Substitutions in a nanobody designed against a Lysobacter response regulator

The surface covered by the nanobody centred on a helix whose glutamates surrounded an exposed leucine and phenylalanine. A strand bordered it on one side, and a loop running into another helix on the other. This surface belonged to the target, a response regulator receiver domain-containing protein from Lysobacter. The structures and binding effects described here, however plausible, were computed and not measured.

Target sequence: MSWRLLFVDDAEEDVELAEFALSELAVPWTRRRVATRDELIAALRDYDPHLVLCDLNLPGFCWEEARQLVFAAAPSPQFAVLTGAVEQAEHLAGLPVWDKNRLDRLPRQVSALLAPLRAAPAA

Starting nanobody (VHH) sequence: QLQLVESGGGLVQAGGSLRLSCTASGSPRHMGWFRQGPGKEREFVASITVSKGSTYYVDSVKGRFTISRDNAKNTLYLQMNSLKSEDTAVYYCAALQPPFRFANLHWGKGTRVTVSS

Backbone model:
């Protein structure tokens, strides 16, 4: 099973850094990056991600709207914030908030969120 | 086939410096360094993007290590300053090979760094 990761982020370099960090994952994976509302809507349909990694600072639409779109999808992807501005996220209760300054943690963070979906299904 | 060859390892006193090199035979997309200390799992150290040269470092090496890349030579460098005994490890160059939709790290054979007190 291949994990499909969707980055909602206008900073291509940040996604490139995350991509390299995630290359340690033992499970096959792909990624796509979107930066606009329309792109996100299309990717939720056409790419059907398992996990959305959303930046807080998006030009043209807010991350709260991205979260609403993701939660409304069927099936609904897992959702986490991936940001370099963790101090701006200190009030975000109930969401995984992952630090772009700690990409060394990213493989474990992704695995912890997605591996139960892979490891559990045979039962 | 992408080939990665590391060099520059050796024995150095604590507080000293070493510069590691890694030459790629192909056209890797992203390159970085990992290390494996005695009895430890391999850990990520630093990486650099090919597009703008943005860098990332783990906290334990920030301010001491500098990653850089010479695109004309397909060579990755790791300048290691203020070395500590906990930096003792085999250092591996790693690269992502285009064209990809999957995580496919390619690894060098490693170069040993020993930091003595």
């Amino acid at each position: 099973m291949s994990w499909r990761l969707l980055f909602v982020d206008d900073a291509e370099e940040d996604v490139e850094l995350a991509e390299f960090a995630l290359s340690e994952l033992a499970v096959p994976w792909t990624r796509r990056r979107v930066a606009t509302r329309d792109e996100l809507i299309a990717a939720l349909r056409d790419y059907d991600p398992h996990l959305v990694l959303c930046d807080l600072n998006l030009p043209g639409f807010c991350w709260e709207e991205a979260r609403q779109l993701v939660f409304a999808a069927a099936p609904s992807p897992q959702f986490a914030v991936l940001t370099g501005a963790v101090e701006q996220a200190e009030h975000l209760a109930g969401l995984p908030v992952w630090d772009k300054n700690r990409l060394d943690r990213l493989p474990r963070q992704v695995s912890a969120l997605l591996a139960p979906l892979r490891a559990a299904p045979a039962a | 086939q992408l080939q990665l060859v590391e060099s520059g390892g050796g024995l150095v006193q604590a507080g000293g410096s070493l510069r590691l090199s890694c030459t790629a035979s192909g056209s890797p997309r992203h390159m970085g360094w990992f290390r494996q200390g005695p009895g430890k799992e391999r850990e990520f150290v630093a990486s650099i993007t090919v597009s703008k040269g943005s860098t990332y470092y783990v906290d334990s090496v920030k301010g001491r290590f500098t990653i850089s890349r010479d695109n004309a030579k397909n060579t990755l460098y790791l300048q290691m300053n203020s070395l500590k005994s906990e930096d003792t490890a085999v250092y591996y160059c790693a690269a992502l090979q285009p064209p990809f939709r999957f995580a496919n790290l390619h690894w060098g054979k490693g170069t040993r760094v020993t930091v003595s007190s």

Residues were numbered sequentially along each chain, without an antibody scheme. In the starting model, the binder's CDR2 loop met target E13 and E16, its framework residues F34 and F44 lay against target F20, and its CDR3 reached the strand at target W29. Each mutant was made from the template, meaning the best design up to that point.

After T49N, the binder was predicted to hold the target more loosely than the starting design did. In CDR2, T49 had hydrogen-bonded to target E13 and rested against E13, E16 and L17 of the helix. The mutant could not be placed reliably on the target. Asparagine can also form hydrogen bonds, so the compact, branched shape of threonine may have been what was missed.

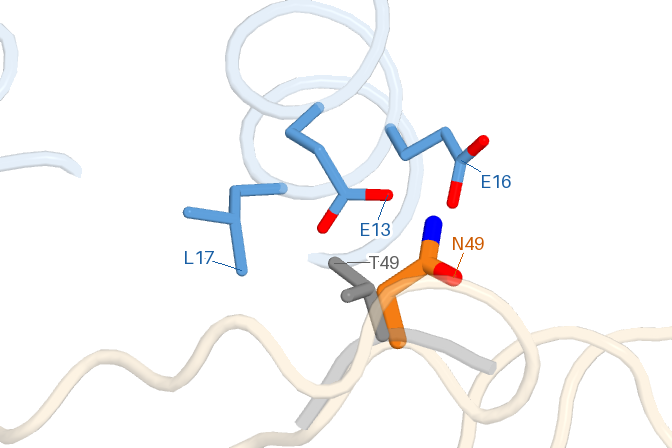
T49N laid onto the earlier design's pose near target E13, E16 and L17, with the old side chain in gray, the new one in orange and target residues in blue. Dashes in these pictures mark polar contacts in a single prediction; the text goes by what most predictions agree on, which may be fewer bonds.

With the H30R mutant, the prediction was that it bound the target worse. H30, in CDR1, had lain against target E16 and F20. Arginine might seem suited to an acidic helix, but no dependable binding arrangement emerged, which left the cause uncertain.

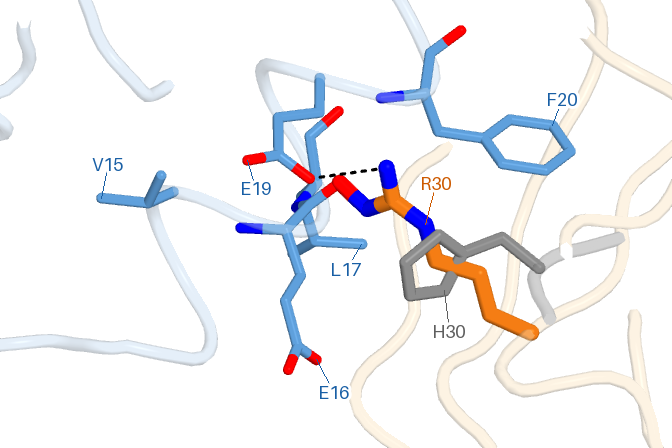
H30R beside target E16, E19 and F20.

S51D appeared to impair predicted binding. The CDR2 serine had made hydrogen bonds to target E13 and E16. The mutant's position was uncertain, but an aspartate between two glutamates would probably be repelled, and it has no hydroxyl hydrogen to offer them.

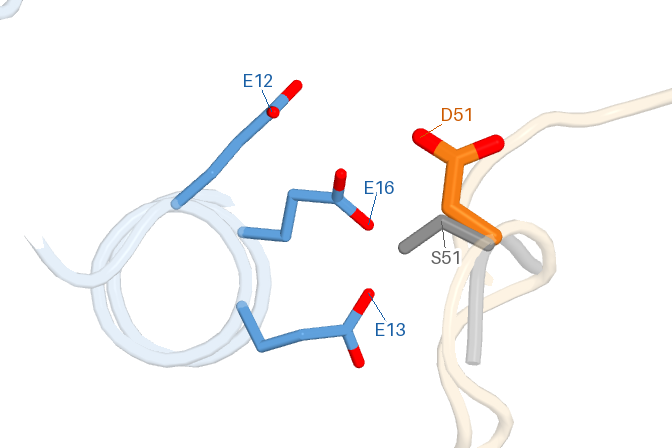
S51D laid onto the earlier design's pose, with target E12, E13 and E16.

It seemed from the modelling that the L105T mutant bound more strongly than the template. Near the end of CDR3, leucine had touched target F20 and S23. Threonine gave up F20 but stayed against S23 and hydrogen-bonded to its backbone, suggesting that a small polar group suited this end of the helix. Elsewhere, binder F44 gained contact with target A21, while target R102 lost its contact with binder Y56 and its salt bridge to binder D59. L105T was carried forward.

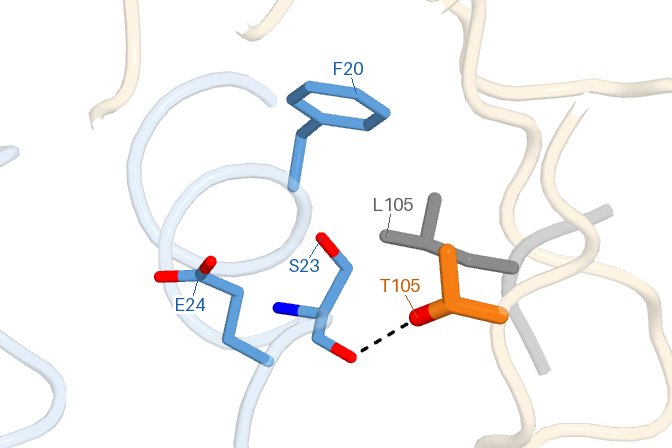
L105T with target F20, S23 and E24.

In the presence of R29Y, predicted binding was greatly enhanced. This CDR1 arginine had no steady partner in the template, and tyrosine only grazed target E16, so local contacts explained little. A salt bridge did appear between binder R42 and target E24. Removing a positive charge may also have helped, since in the starting model it had sat near target R31. The template became R29Y/L105T.

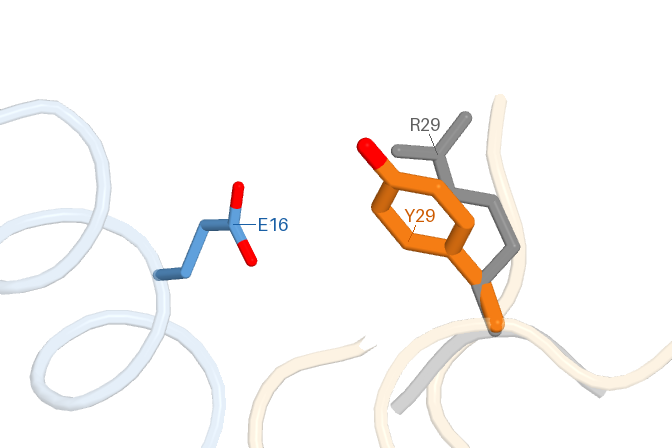
R29Y with target E16.

After H30R was made in this new template, the modelled hold on the target was far looser. Histidine had touched target E16, E19 and F20 and hydrogen-bonded to E19. Arginine formed salt bridges with both glutamates, but it left F20 and brought its charge close to target R31. The bridge from binder R42 to target E24 also disappeared. These costs apparently outweighed the new charge pairs.

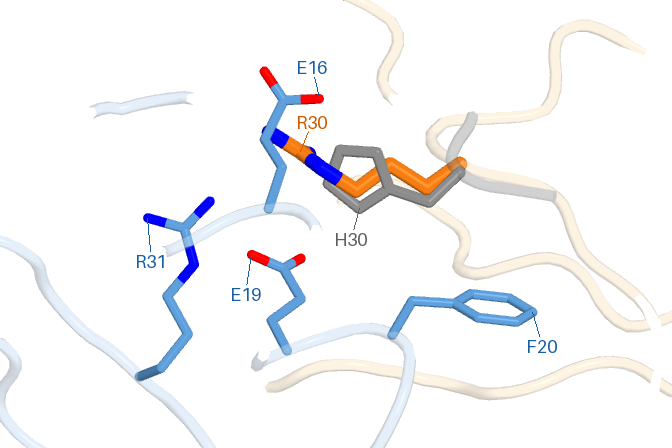
H30R among target E16, E19, F20 and R31.

For the Y56S mutant, the computed result was much worse binding. Just past CDR2, the tyrosine had lain against target L17, N101 and L103, with hydrogen bonds to the target backbone at N101, L103 and D104 and to the D104 side chain. The mutant had no convincing placement, and serine was probably too short to span these parts of the site.

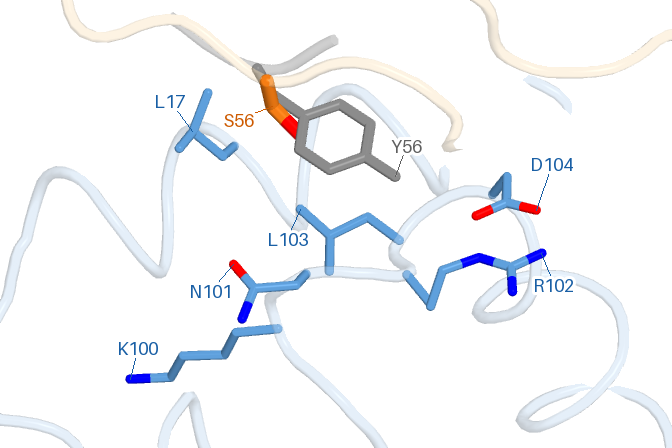
Y56S with target L17 and the stretch from K100 to D104.

F100D appeared to improve binding in the model. The CDR3 phenylalanine had rested on target E19 and R31, whereas aspartate found no consistent partner, and binder H30 lost its contact and hydrogen bond with target E19. The contacts therefore did not explain the gain, although a negative charge in the vicinity of target R31 may have been favorable. The template became R29Y/F100D/L105T.

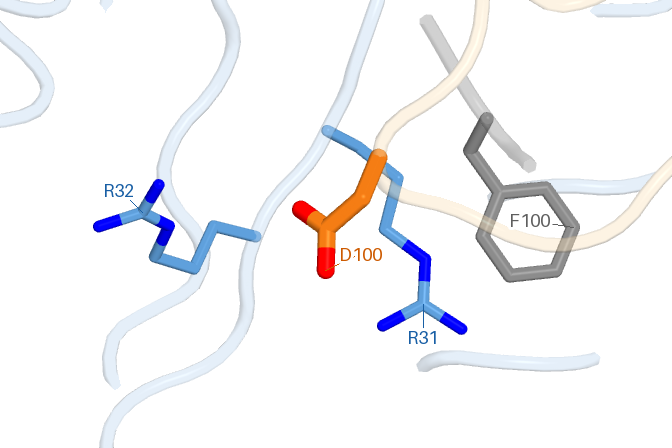
F100D near target R31 and R32, with the old binder laid onto the new pose.

The A103N mutant seemed, by prediction, to bind less strongly than the template. Both versions of this CDR3 residue touched target W29 and shared a backbone-to-backbone hydrogen bond with it, and asparagine also reached target R31. No lost contact accounted for the decline. Perhaps the larger amide shed water without gaining a hydrogen bond of its own.

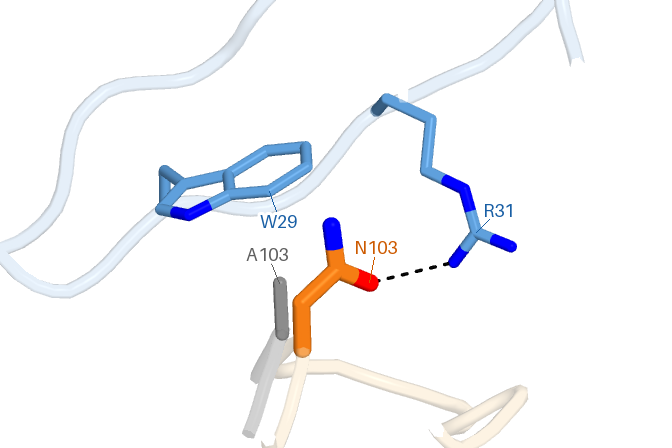
A103N beside target W29 and R31.

With T49K present, predicted binding was sharply diminished. Threonine had still been hydrogen-bonded to target E13 and nestled against E16 and L17 of the helix, while the mutant settled into no trustworthy arrangement. Lysine offered a complementary charge, yet fared poorly, as neutral asparagine had. This suggested that fit mattered more than charge here.

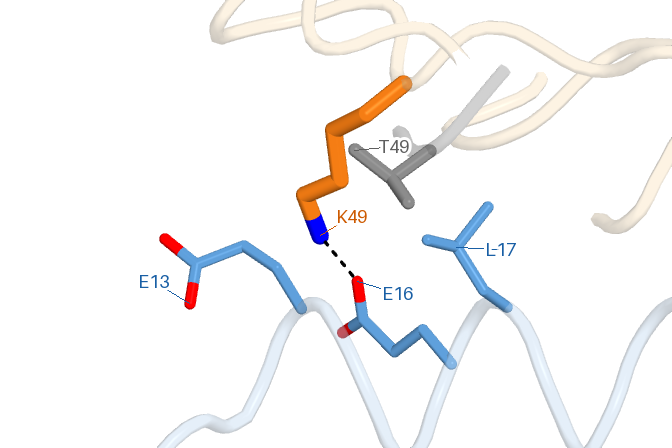
T49K with target E13, E16 and L17.

After H30R was added to the template carrying F100D, the binder was expected to hold on more loosely. Arginine kept histidine's contact with target E16 and formed salt bridges to target E16 and E19, but again lost target F20. Binder V50 gained a backbone hydrogen bond to target E16, and the bond from binder T105 moved from the side chain of target S23 to its backbone. No close approach to target R31 appeared this time, so the missing ring contact with F20 was the likelier common cause.

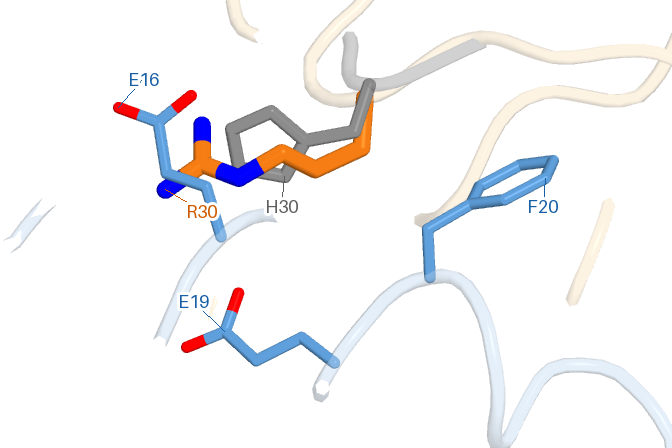
H30R with target E16, E19 and F20.

As for the S54N mutant, it bound worse in the prediction. The CDR2 serine had hydrogen-bonded to target E13 through both its backbone and its side chain. Asparagine stayed in contact and kept a side-chain bond, but the backbone bond was lost, possibly because the longer residue shifted the loop.

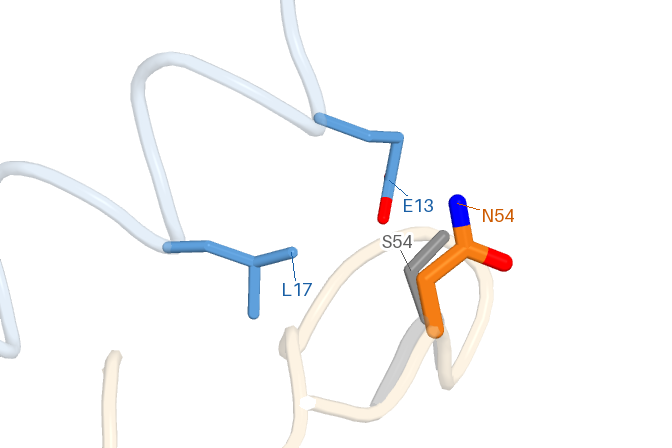
S54N with target E13 and L17.

L96N appeared to weaken computed binding. At the base of CDR3, leucine had pressed against target E19 and F20, while asparagine only brushed target F20 and S23. Binder F102 moved from target S2 and P28 to E19, and binder T105 lost its hydrogen bond to target S23. New hydrogen bonds from binder H30 to target E19 and from the binder V50 backbone to target E16 seemingly could not replace the nonpolar packing.

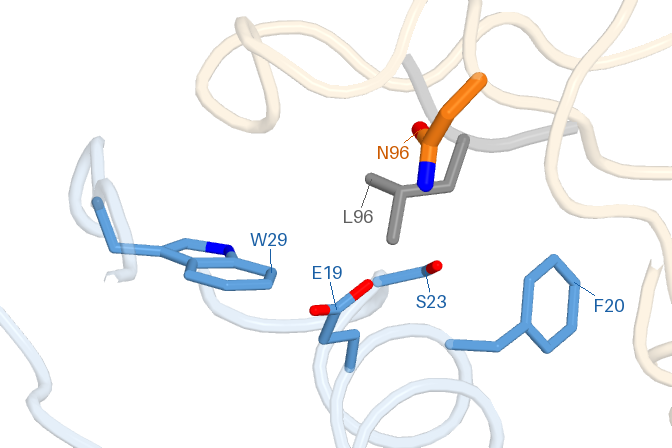
L96N among target E19, F20, S23 and W29.

It seemed that the G32I mutant bound far less strongly than the template, according to the model. Glycine, on the strand following CDR1, had made only faint contact with target F20. The mutant could not be positioned with confidence. A reasonable inference was that isoleucine filled space needed by the target's ring.

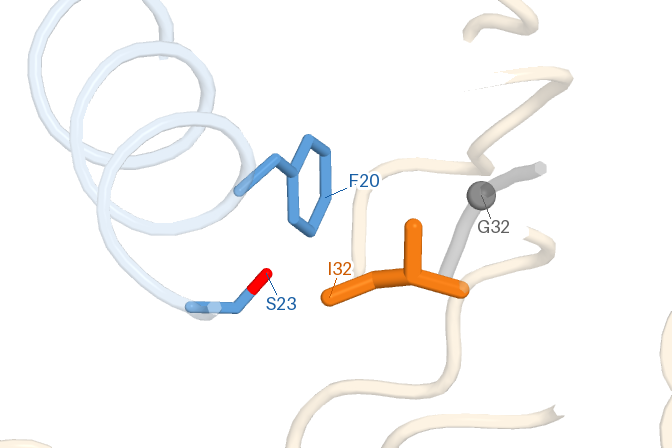
G32I with target F20 and S23.

In the presence of P99M, predicted binding appeared essentially unaffected. The CDR3 proline had touched target R31, methionine made no lasting contact, and binder F102 came away from target S2 and P28. These peripheral contacts apparently contributed little. The template kept its proline.

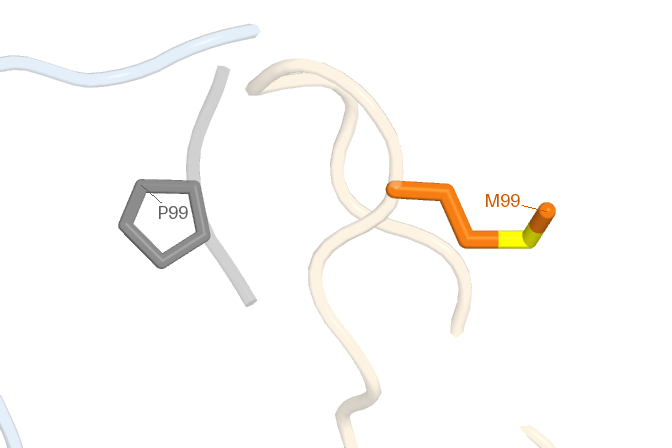
P99M with the old binder laid onto the new pose and no target residue near enough to draw.

After Y56W, the binder was predicted to hold on about as tightly as the template did. Tryptophan kept the contacts with target L17, N101 and L103 and spread onto target R102 and D104. Tyrosine's hydrogen bonds to target N101, L103 and D104 gave way to one with the backbone of target K100. Taken with Y56S, this suggested that a large aromatic side chain mattered more than any particular hydrogen bond. Tyrosine was retained.

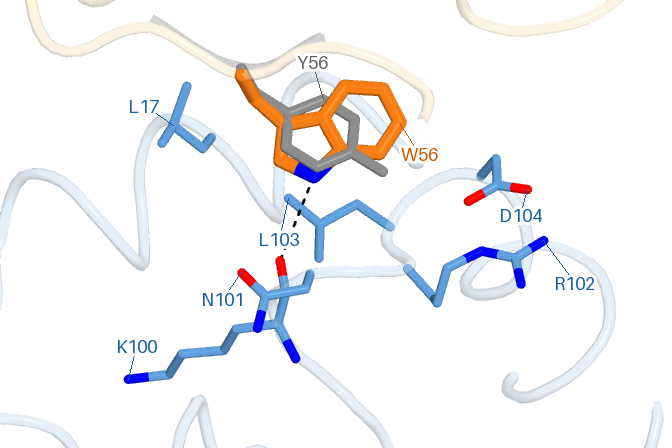
Y56W with target L17 and residues K100 to D104.

The best design overall was R29Y/F100D/L105T. It was predicted to bind far better than the starting nanobody, and its interface was modelled with confidence.

Final sequence: QLQLVESGGGLVQAGGSLRLSCTASGSPYHMGWFRQGPGKEREFVASITVSKGSTYYVDSVKGRFTISRDNAKNTLYLQMNSLKSEDTAVYYCAALQPPDRFANTHWGKGTRVTVSS

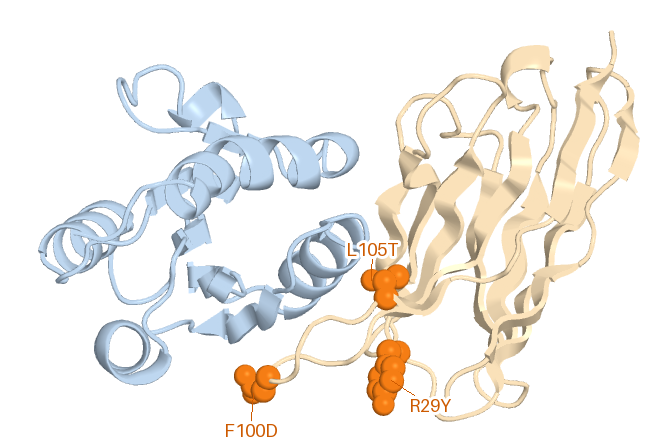
The final complex, with the target in pale blue, the binder in pale orange and the side chains of R29Y/F100D/L105T as orange spheres.

The predictions favored a binder that enclosed target F20 with ring-bearing and nonpolar side chains, here H30, F34, F44 and L96, with glycine at binder position 32 apparently leaving room. Against target E13 and E16, they favored the small hydroxyl residues T49, S51 and S54 of CDR2, supported by backbone hydrogen bonds. Binder position 56 called for tyrosine or tryptophan to cover target L17, N101 and L103. At the margins, the preferred binder residues were alanine at 103 against target W29, threonine at 105 against target S23 and, for less clear reasons, tyrosine at 29 and aspartate at 100.

The predictions disfavored meeting the acidic helix with long positive side chains at binder positions 30 or 49, even where salt bridges formed. They also argued against giving the binder an acid at 51, bulk at 32, a small residue at 56, or asparagine at 49, 54, 96 or 103.